# Nanobody substitutions against a putative quinol monooxygenase

The target was a putative quinol monooxygenase from Mangrovibacterium.

Target sequence: MINVIATFAVLKEQTDCFLELAEELVNETVKEAGCIEYELIRDQDSRSVFIMVEKWESKEHLDSHSNSDHFRRIIPQISKLVEQEITVRVCNKVF

Starting nanobody (VHH), numbered sequentially along the chain: QVQLVESGGGLVQAGGSLRLSCAASESIDSINSMGWFRQAPGPEREFVATIFLVGDITYYRNSVKGRFTISRDNAKNTVYLQMNNMKPEDTAVYYCAASNSFILEDPGDVKYWGQGTQVTVSS

Co-folded model of the target and the binder:
């Protein structure tokens, strides 16, 4: 089981456009095999910062996600809306 | 046949900067990520940084985070590693790597290796 944290520092004027794209990404991603959790949350204070909280059954499922049509169509559009590169952290559950 | 060609290595004083580049000879359908590994005298090539080519999503070894930046050019079979505030422990042969993985941190997942470029940081 793989936990992923992806951070999006969105340009403030682009948050509505970002949310439309991110909603479509979530709706398609939750249908994928091996997707256990895929939820977008918003920083309570920095309202243009968003985090995707992900959980995948395996590395292979995560790789398949990165090759999916919806990922490859939507992520390049999102990348134009951020003020810095999208960063990820891969984590293990402790407890 | 894909070839990865590194350039930009050399000698630098501690605290200095170097920029490595890696050009791929052609696009290939199965390459999703590119990155950098390094090997000091001793055991194994260790992960430094990777970039997933769709969306330029980046991932870094903790010891280089904040000092190194991986990026790529819009012309696009080329990735860069900007290395700032370099330390003697950064001395290694740096290898460009390419893979079909989303996160490229295990040398066993590397599909193509470059030939390596020496980086030496003097104290």
């Amino acid at each position: 089981m793989i936990n992923v944290i992806a951070t999006f520092a969105v340009l403030k004027e682009q948050t509505d456009c970002f949310l439309e794209l991110a909603e479509e990404l979530v709706n398609e991603t939750v249908k994928e095999a091996g997707c256990i959790e895929y939820e977008l949350i918003r920083d309570q204070d920095s309202r243009s910062v968003f985090i995707m909280v992900e959980k995948w059954e395996s590395k292979e499922h995560l790789d398949s996600h990165s090759n999916s049509d919806h990922f490859r169509r939507i992520i390049p559009q999102i990348s134009k809306l951020v003020e810095q590169e999208i960063t990820v952290r891969v984590c293990n559950k402790v407890f | 046949q894909v070839q990865l060609v590194e350039s930009g290595g050399g000698l630098v004083q501690a605290g200095g900067s170097l920029r490595l580049s890696c050009a791929a000879s052609e696009s290939i359908d199965s390459i999703n990520s590119m990155g950098w590994f390094r090997q000091a005298p001793g055991p194994e090539r260790e992960f430094v940084a990777t970039i997933f080519l769709v969306g330029d999503i980046t991932y870094y070894r903790n010891s280089v985070k904040g000092r190194f930046t991986i990026s790529r050019d819009n012309a696009k079979n080329t990735v860069y590693l900007q290395m700032n505030n370099m330390k003697p422990e950064d001395t290694a042969v740096y290898y460009c790597a390419a893979s079909n993985s989303f996160i490229l941190e295990d040398p066993g997942d590397v599909k193509y290796w470059g030939q390596g470029t020496q980086v030496t940081v003097s104290s």

All structures and outcomes here were computed rather than measured, and real binding may differ.

## CDR2 and the target's helix and strand

In trial 1, G55->D rendered the binder far less potent in predicted binding. G55, in CDR2, had only grazed target I75, S79 and I86, and with aspartate there the complex could not be placed reliably. The site may have lacked room for a side chain, or the loop may have needed a backbone shape that glycine adopts easily. The starting sequence remained the working design.

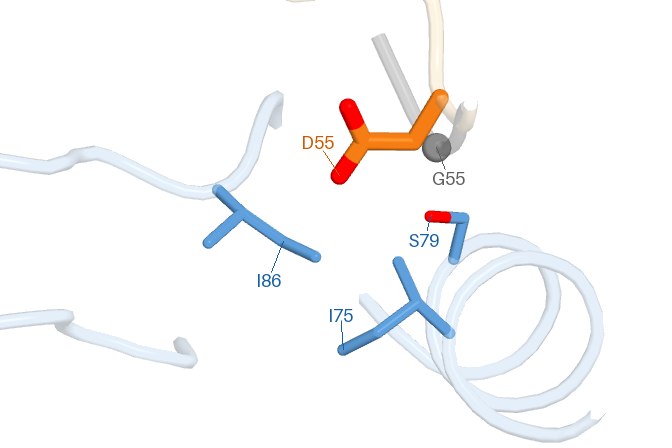
G55->D, with the old residue in gray, the new side chain in orange, and target I75, S79 and I86 in blue. Here and below, any dashes link polar atoms that lie close in one sampled model; only those that persist from model to model count as bonds in the text.

As for I57->E in trial 2, the binder ended up with far worse predicted binding. I57 of CDR2 had rested against target I86 and V88, whereas the variant had no dependable binding mode. Putting a charge against two hydrophobic side chains probably explained the loss, and isoleucine stayed.

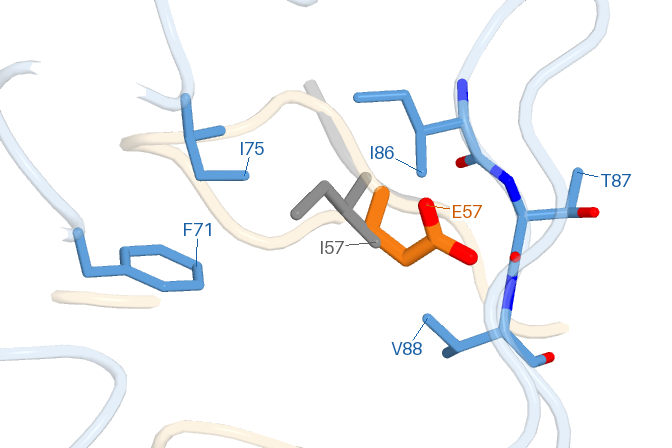
I57->E overlaid on the earlier pose, with target F71, I75, I86 and V88.

With N32->E, V54->P, I57->F and T58->S in trial 3, modelled binding appeared diminished. The nanobody sat differently on the target, and position 32 in CDR1 lost its hydrogen bonds to target N67 and R72. Binder position 54 left target F71, R72 and P76 to brush V88 and V90, while F57 moved onto target L62 and S66. Binder T58 had paired backbone to backbone with target I86 and V88; S58 made a backbone hydrogen bond to target N67 instead. No single substitution could be blamed, and none was kept.

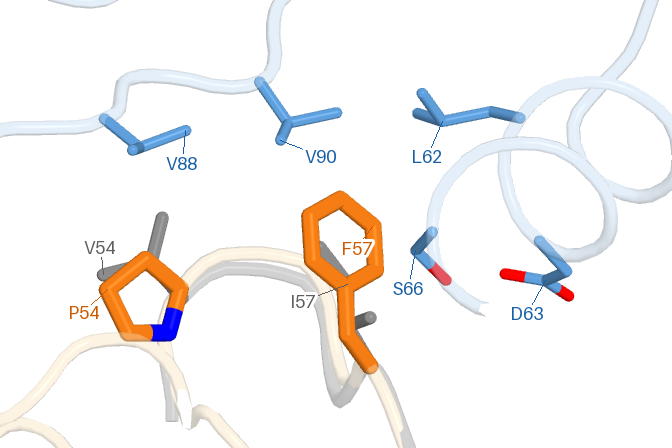
I57->F and V54->P, with the old binder overlaid on the new pose beside target L62, S66, V88 and V90.

In trial 4, G55->Q made the predicted binding far weaker. The glycine's light contact with target I75, S79 and I86 again gave way to an uncertain complex. Since neutral glutamine fared like aspartate, bulk or backbone shape seemed a likelier cause than charge. G55 was retained.

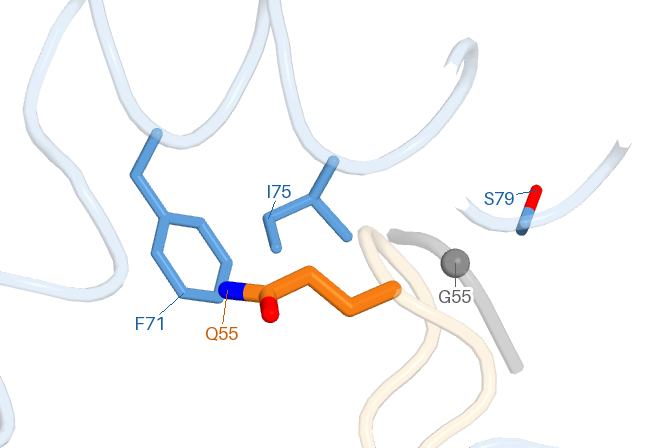
G55->Q superimposed on the earlier pose, near target F71, I75 and S79.

Trial 5 combined V54->L, G55->N, S101->A and F102->Y, and the binder ended up binding far worse in the prediction. In CDR3, S101 had hydrogen-bonded to target K59 and F102 had lain against target L62 and S66, while binder V54 and G55 had faced the target's helical residues around I75. The new contacts could not be assigned. Losing G55 was a plausible cause, though it was not isolated, and the set was dropped.

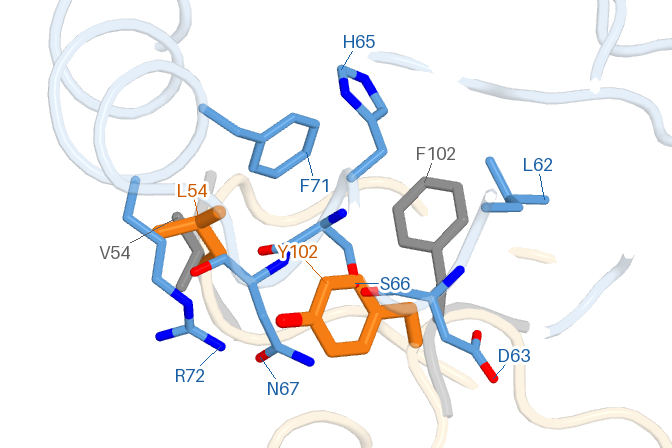
F102->Y and V54->L overlaid on the earlier pose, with target L62, S66, F71 and R72.

## CDR3 at target K59, and the strand pairing

In the presence of E105->D, in trial 6, predicted binding appeared greatly enhanced. Binder E105 had made no lasting contact, but D105 formed a salt bridge with target K59, already a partner of binder D109. That lysine also gained a hydrogen bond to the backbone of binder I103 and lost the one to binder S101. Aspartate carries the same charge on a shorter side chain, which probably held it in a better position. The substitution entered the working design.

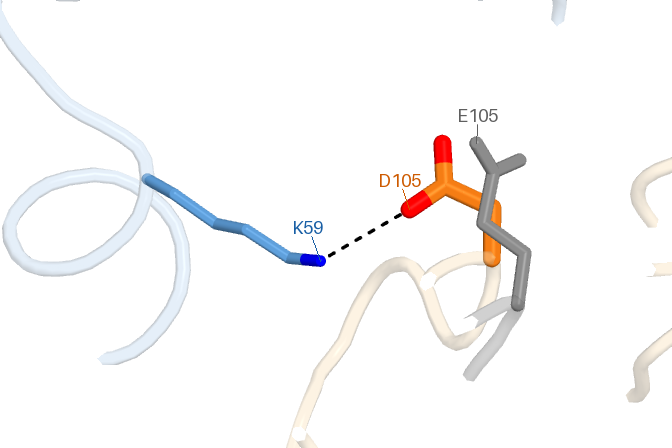
E105->D beside target K59.

In trial 7, T58->V and K111->L rendered the binder more potent in modelled binding. V58 preserved the backbone pairing with target I86 and V88 and the contact with E85. It gave up threonine's additional hydrogen bond to the I86 backbone but gained packing against target T87. Binder position 111 had no steady contact before or after. Valine's preference for strand conformations may have helped, although the two substitutions were not separated. Both were carried forward.

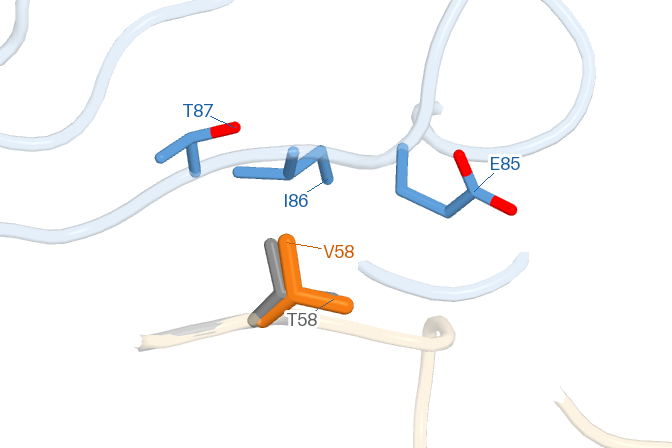
T58->V with target E85, I86 and T87.

As for F52->L, G55->D, V58->R and D109->G in trial 8, expected binding ended up far worse. The set altered the binder's aromatic contact with target S66 and F71, its glycine near I75, its packing on E85 and T87, and a salt bridge to K59. No trustworthy arrangement emerged. G55->D had been very damaging alone, so little could be learned about the others. All were discarded.

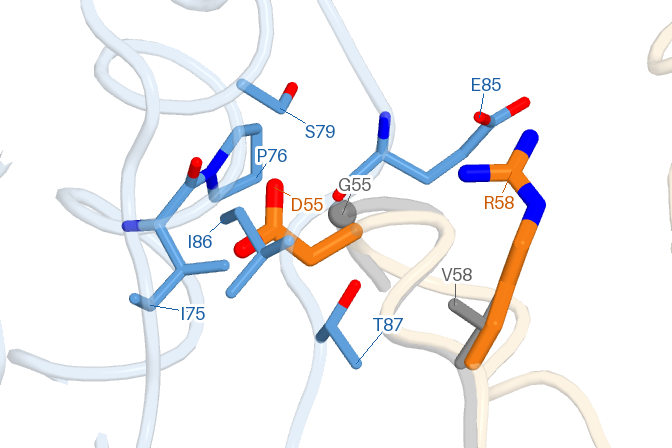
G55->D and V58->R laid over the earlier pose, with target I75, S79, E85 and T87.

## Packing along the helices and the strand

With V54->K in trial 9, computed binding appeared diminished. Binder V54 had nestled against target F71, R72 and P76, whereas lysine touched only R72 and brought two positive charges together. Lost hydrophobic packing and repulsion probably both contributed, and valine stayed.

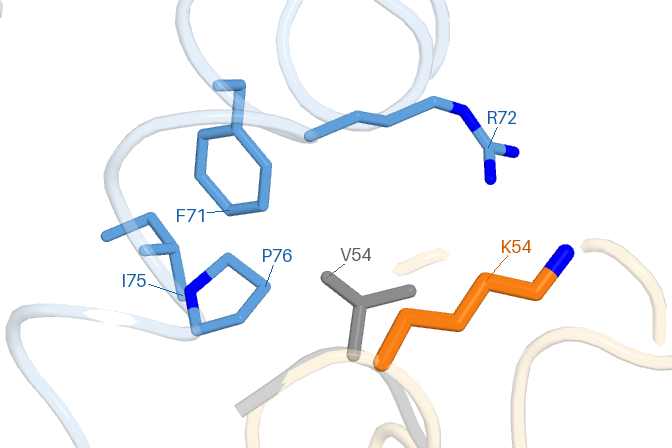
V54->K among target F71, R72, I75 and P76.

In trial 10, F52->L, G55->I, Y59->W and F102->W left the binder far less potent in the prediction. Binder Y59 had covered target V88, R89 and V90, and the two phenylalanines had together covered target L62, S66 and F71. The variant found no well-defined placement. The larger tryptophans may have crowded the interface, but replacing G55 could have been enough. The working design was unchanged.

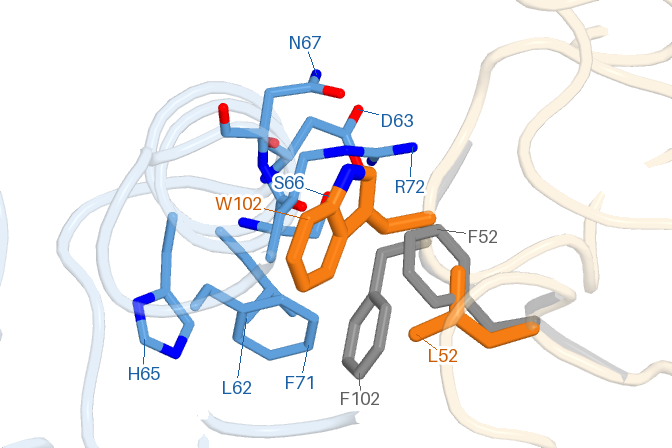
F102->W and F52->L superimposed on the earlier pose, with target L62, D63, S66 and F71.

As for V58->I in trial 11, the binder was predicted to bind about as well as before. I58 kept the backbone hydrogen bonds to target I86 and V88 and the packing on E85, though not on T87. Either branched side chain seemed to support the pairing, and V58 was retained.

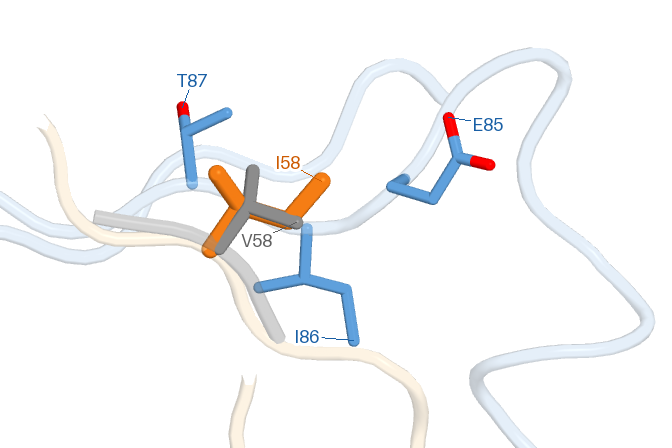
V58->I next to target E85, I86 and T87.

In the presence of F52->L and D109->L, in trial 12, modelled binding appeared reduced. Binder L52 still reached target F71 but no longer S66, and binder L109 leaned on target K59 where aspartate had formed a salt bridge. The smaller side chain at 52, the missing charge at 109, or both could have been responsible. Neither substitution was kept.

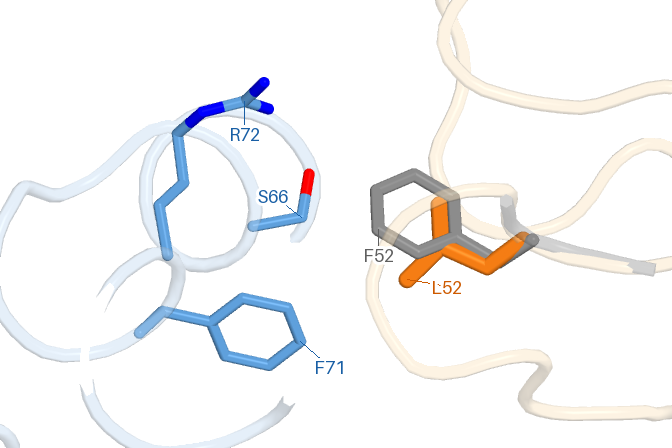
F52->L with target S66, F71 and R72.

## The CDR2 rim and the aromatic contacts

In trial 13, D56->N rendered the binder neither more nor less potent in predicted binding. Both residues only skimmed target E85 and I86, suggesting that the charge at this peripheral position mattered little. The working design stayed as it was.

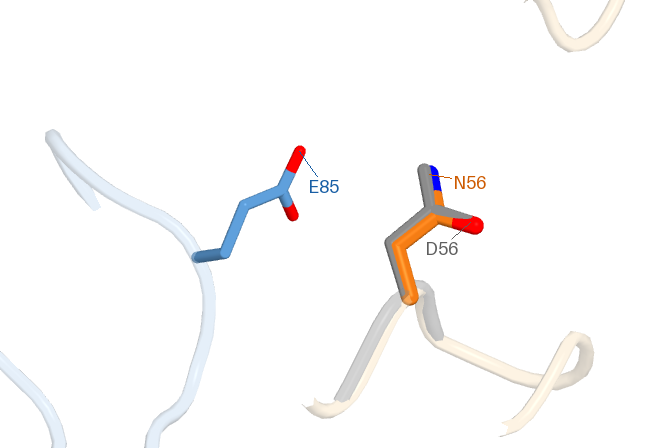
D56->N near target E85.

As for D56->P in trial 14, computed binding ended up worse. Proline settled against target E85 and the backbone of binder G55 gained a hydrogen bond to target S79, but binder D105 lost its salt bridge to target K59. The stiffer loop may have shifted the nanobody enough to trade a valuable distant contact for lesser local ones. Proline was not adopted.

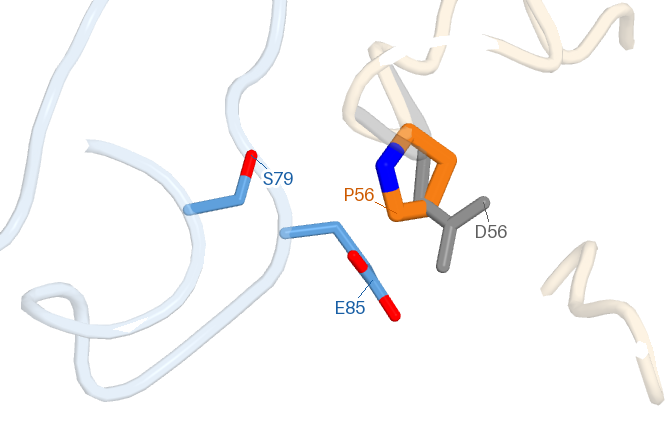
D56->P with target S79 and E85.

With L53->F, D56->N, Y59->Q and G108->D in trial 15, predicted binding appeared enhanced. Binder positions 53 and 108 had no persistent target contact in either form, and N56 stayed at the rim. Binder Q59 touched only target V88, where tyrosine had also reached R89 and V90. The contacts did not explain the gain, and all four substitutions joined the working design together.

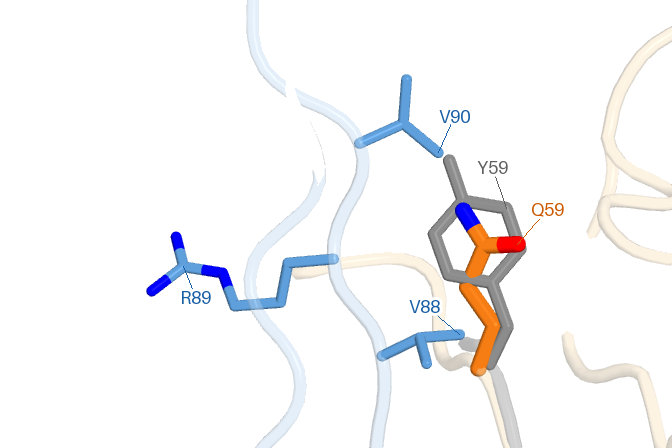
Y59->Q beside target V88, R89 and V90.

In trial 16, F102->Y left the binder's expected potency about the same. Tyrosine kept the packing on target L62 and S66 and the backbone hydrogen bond to D63, and it also reached target F71. The site apparently tolerated the hydroxyl without benefiting from it, and F102 stayed.

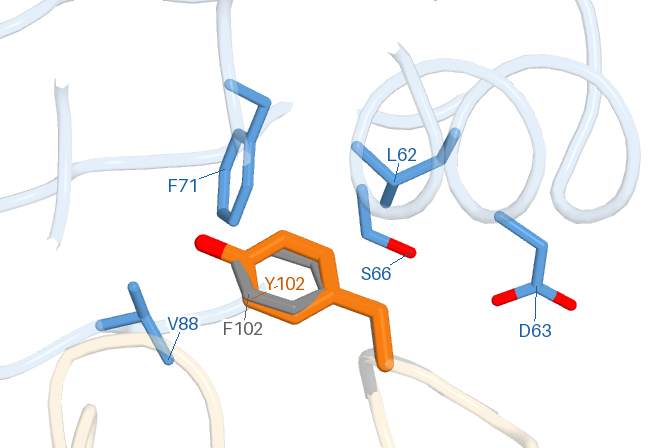
F102->Y with target L62, D63, S66, F71 and V88.

## The whole interface

The best design came from trial 15 and was predicted to bind far better than the start, with a confidently modelled interface. It carried L53->F, D56->N, T58->V, Y59->Q, E105->D, G108->D and K111->L.

Final sequence: QVQLVESGGGLVQAGGSLRLSCAASESIDSINSMGWFRQAPGPEREFVATIFFVGNIVQYRNSVKGRFTISRDNAKNTVYLQMNNMKPEDTAVYYCAASNSFILDDPDDVLYWGQGTQVTVSS

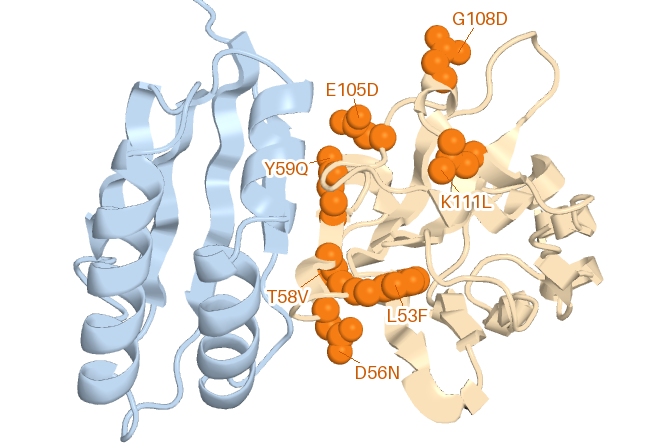
The final complex, with the target in pale blue, the binder in pale orange, and side chains that differ from the start as orange spheres.

In CDR2, the predictions favored hydrophobic side chains: F52 against target S66 and F71, V54 against target F71, R72, I75 and P76, and I57 against target I86 and V88. They also favored glycine at binder position 55, and valine or isoleucine at 58, where the backbone paired with the target's. In CDR3, they favored phenylalanine or tyrosine at 102 and aspartates at 105 and 109 around target K59. Binder I103, never varied, added packing on target L62 and V90.

The changes to avoid, as predicted, were any tested replacement of G55, lysine at 54, glutamate at 57, proline at 56, and giving up F52 and D109 together.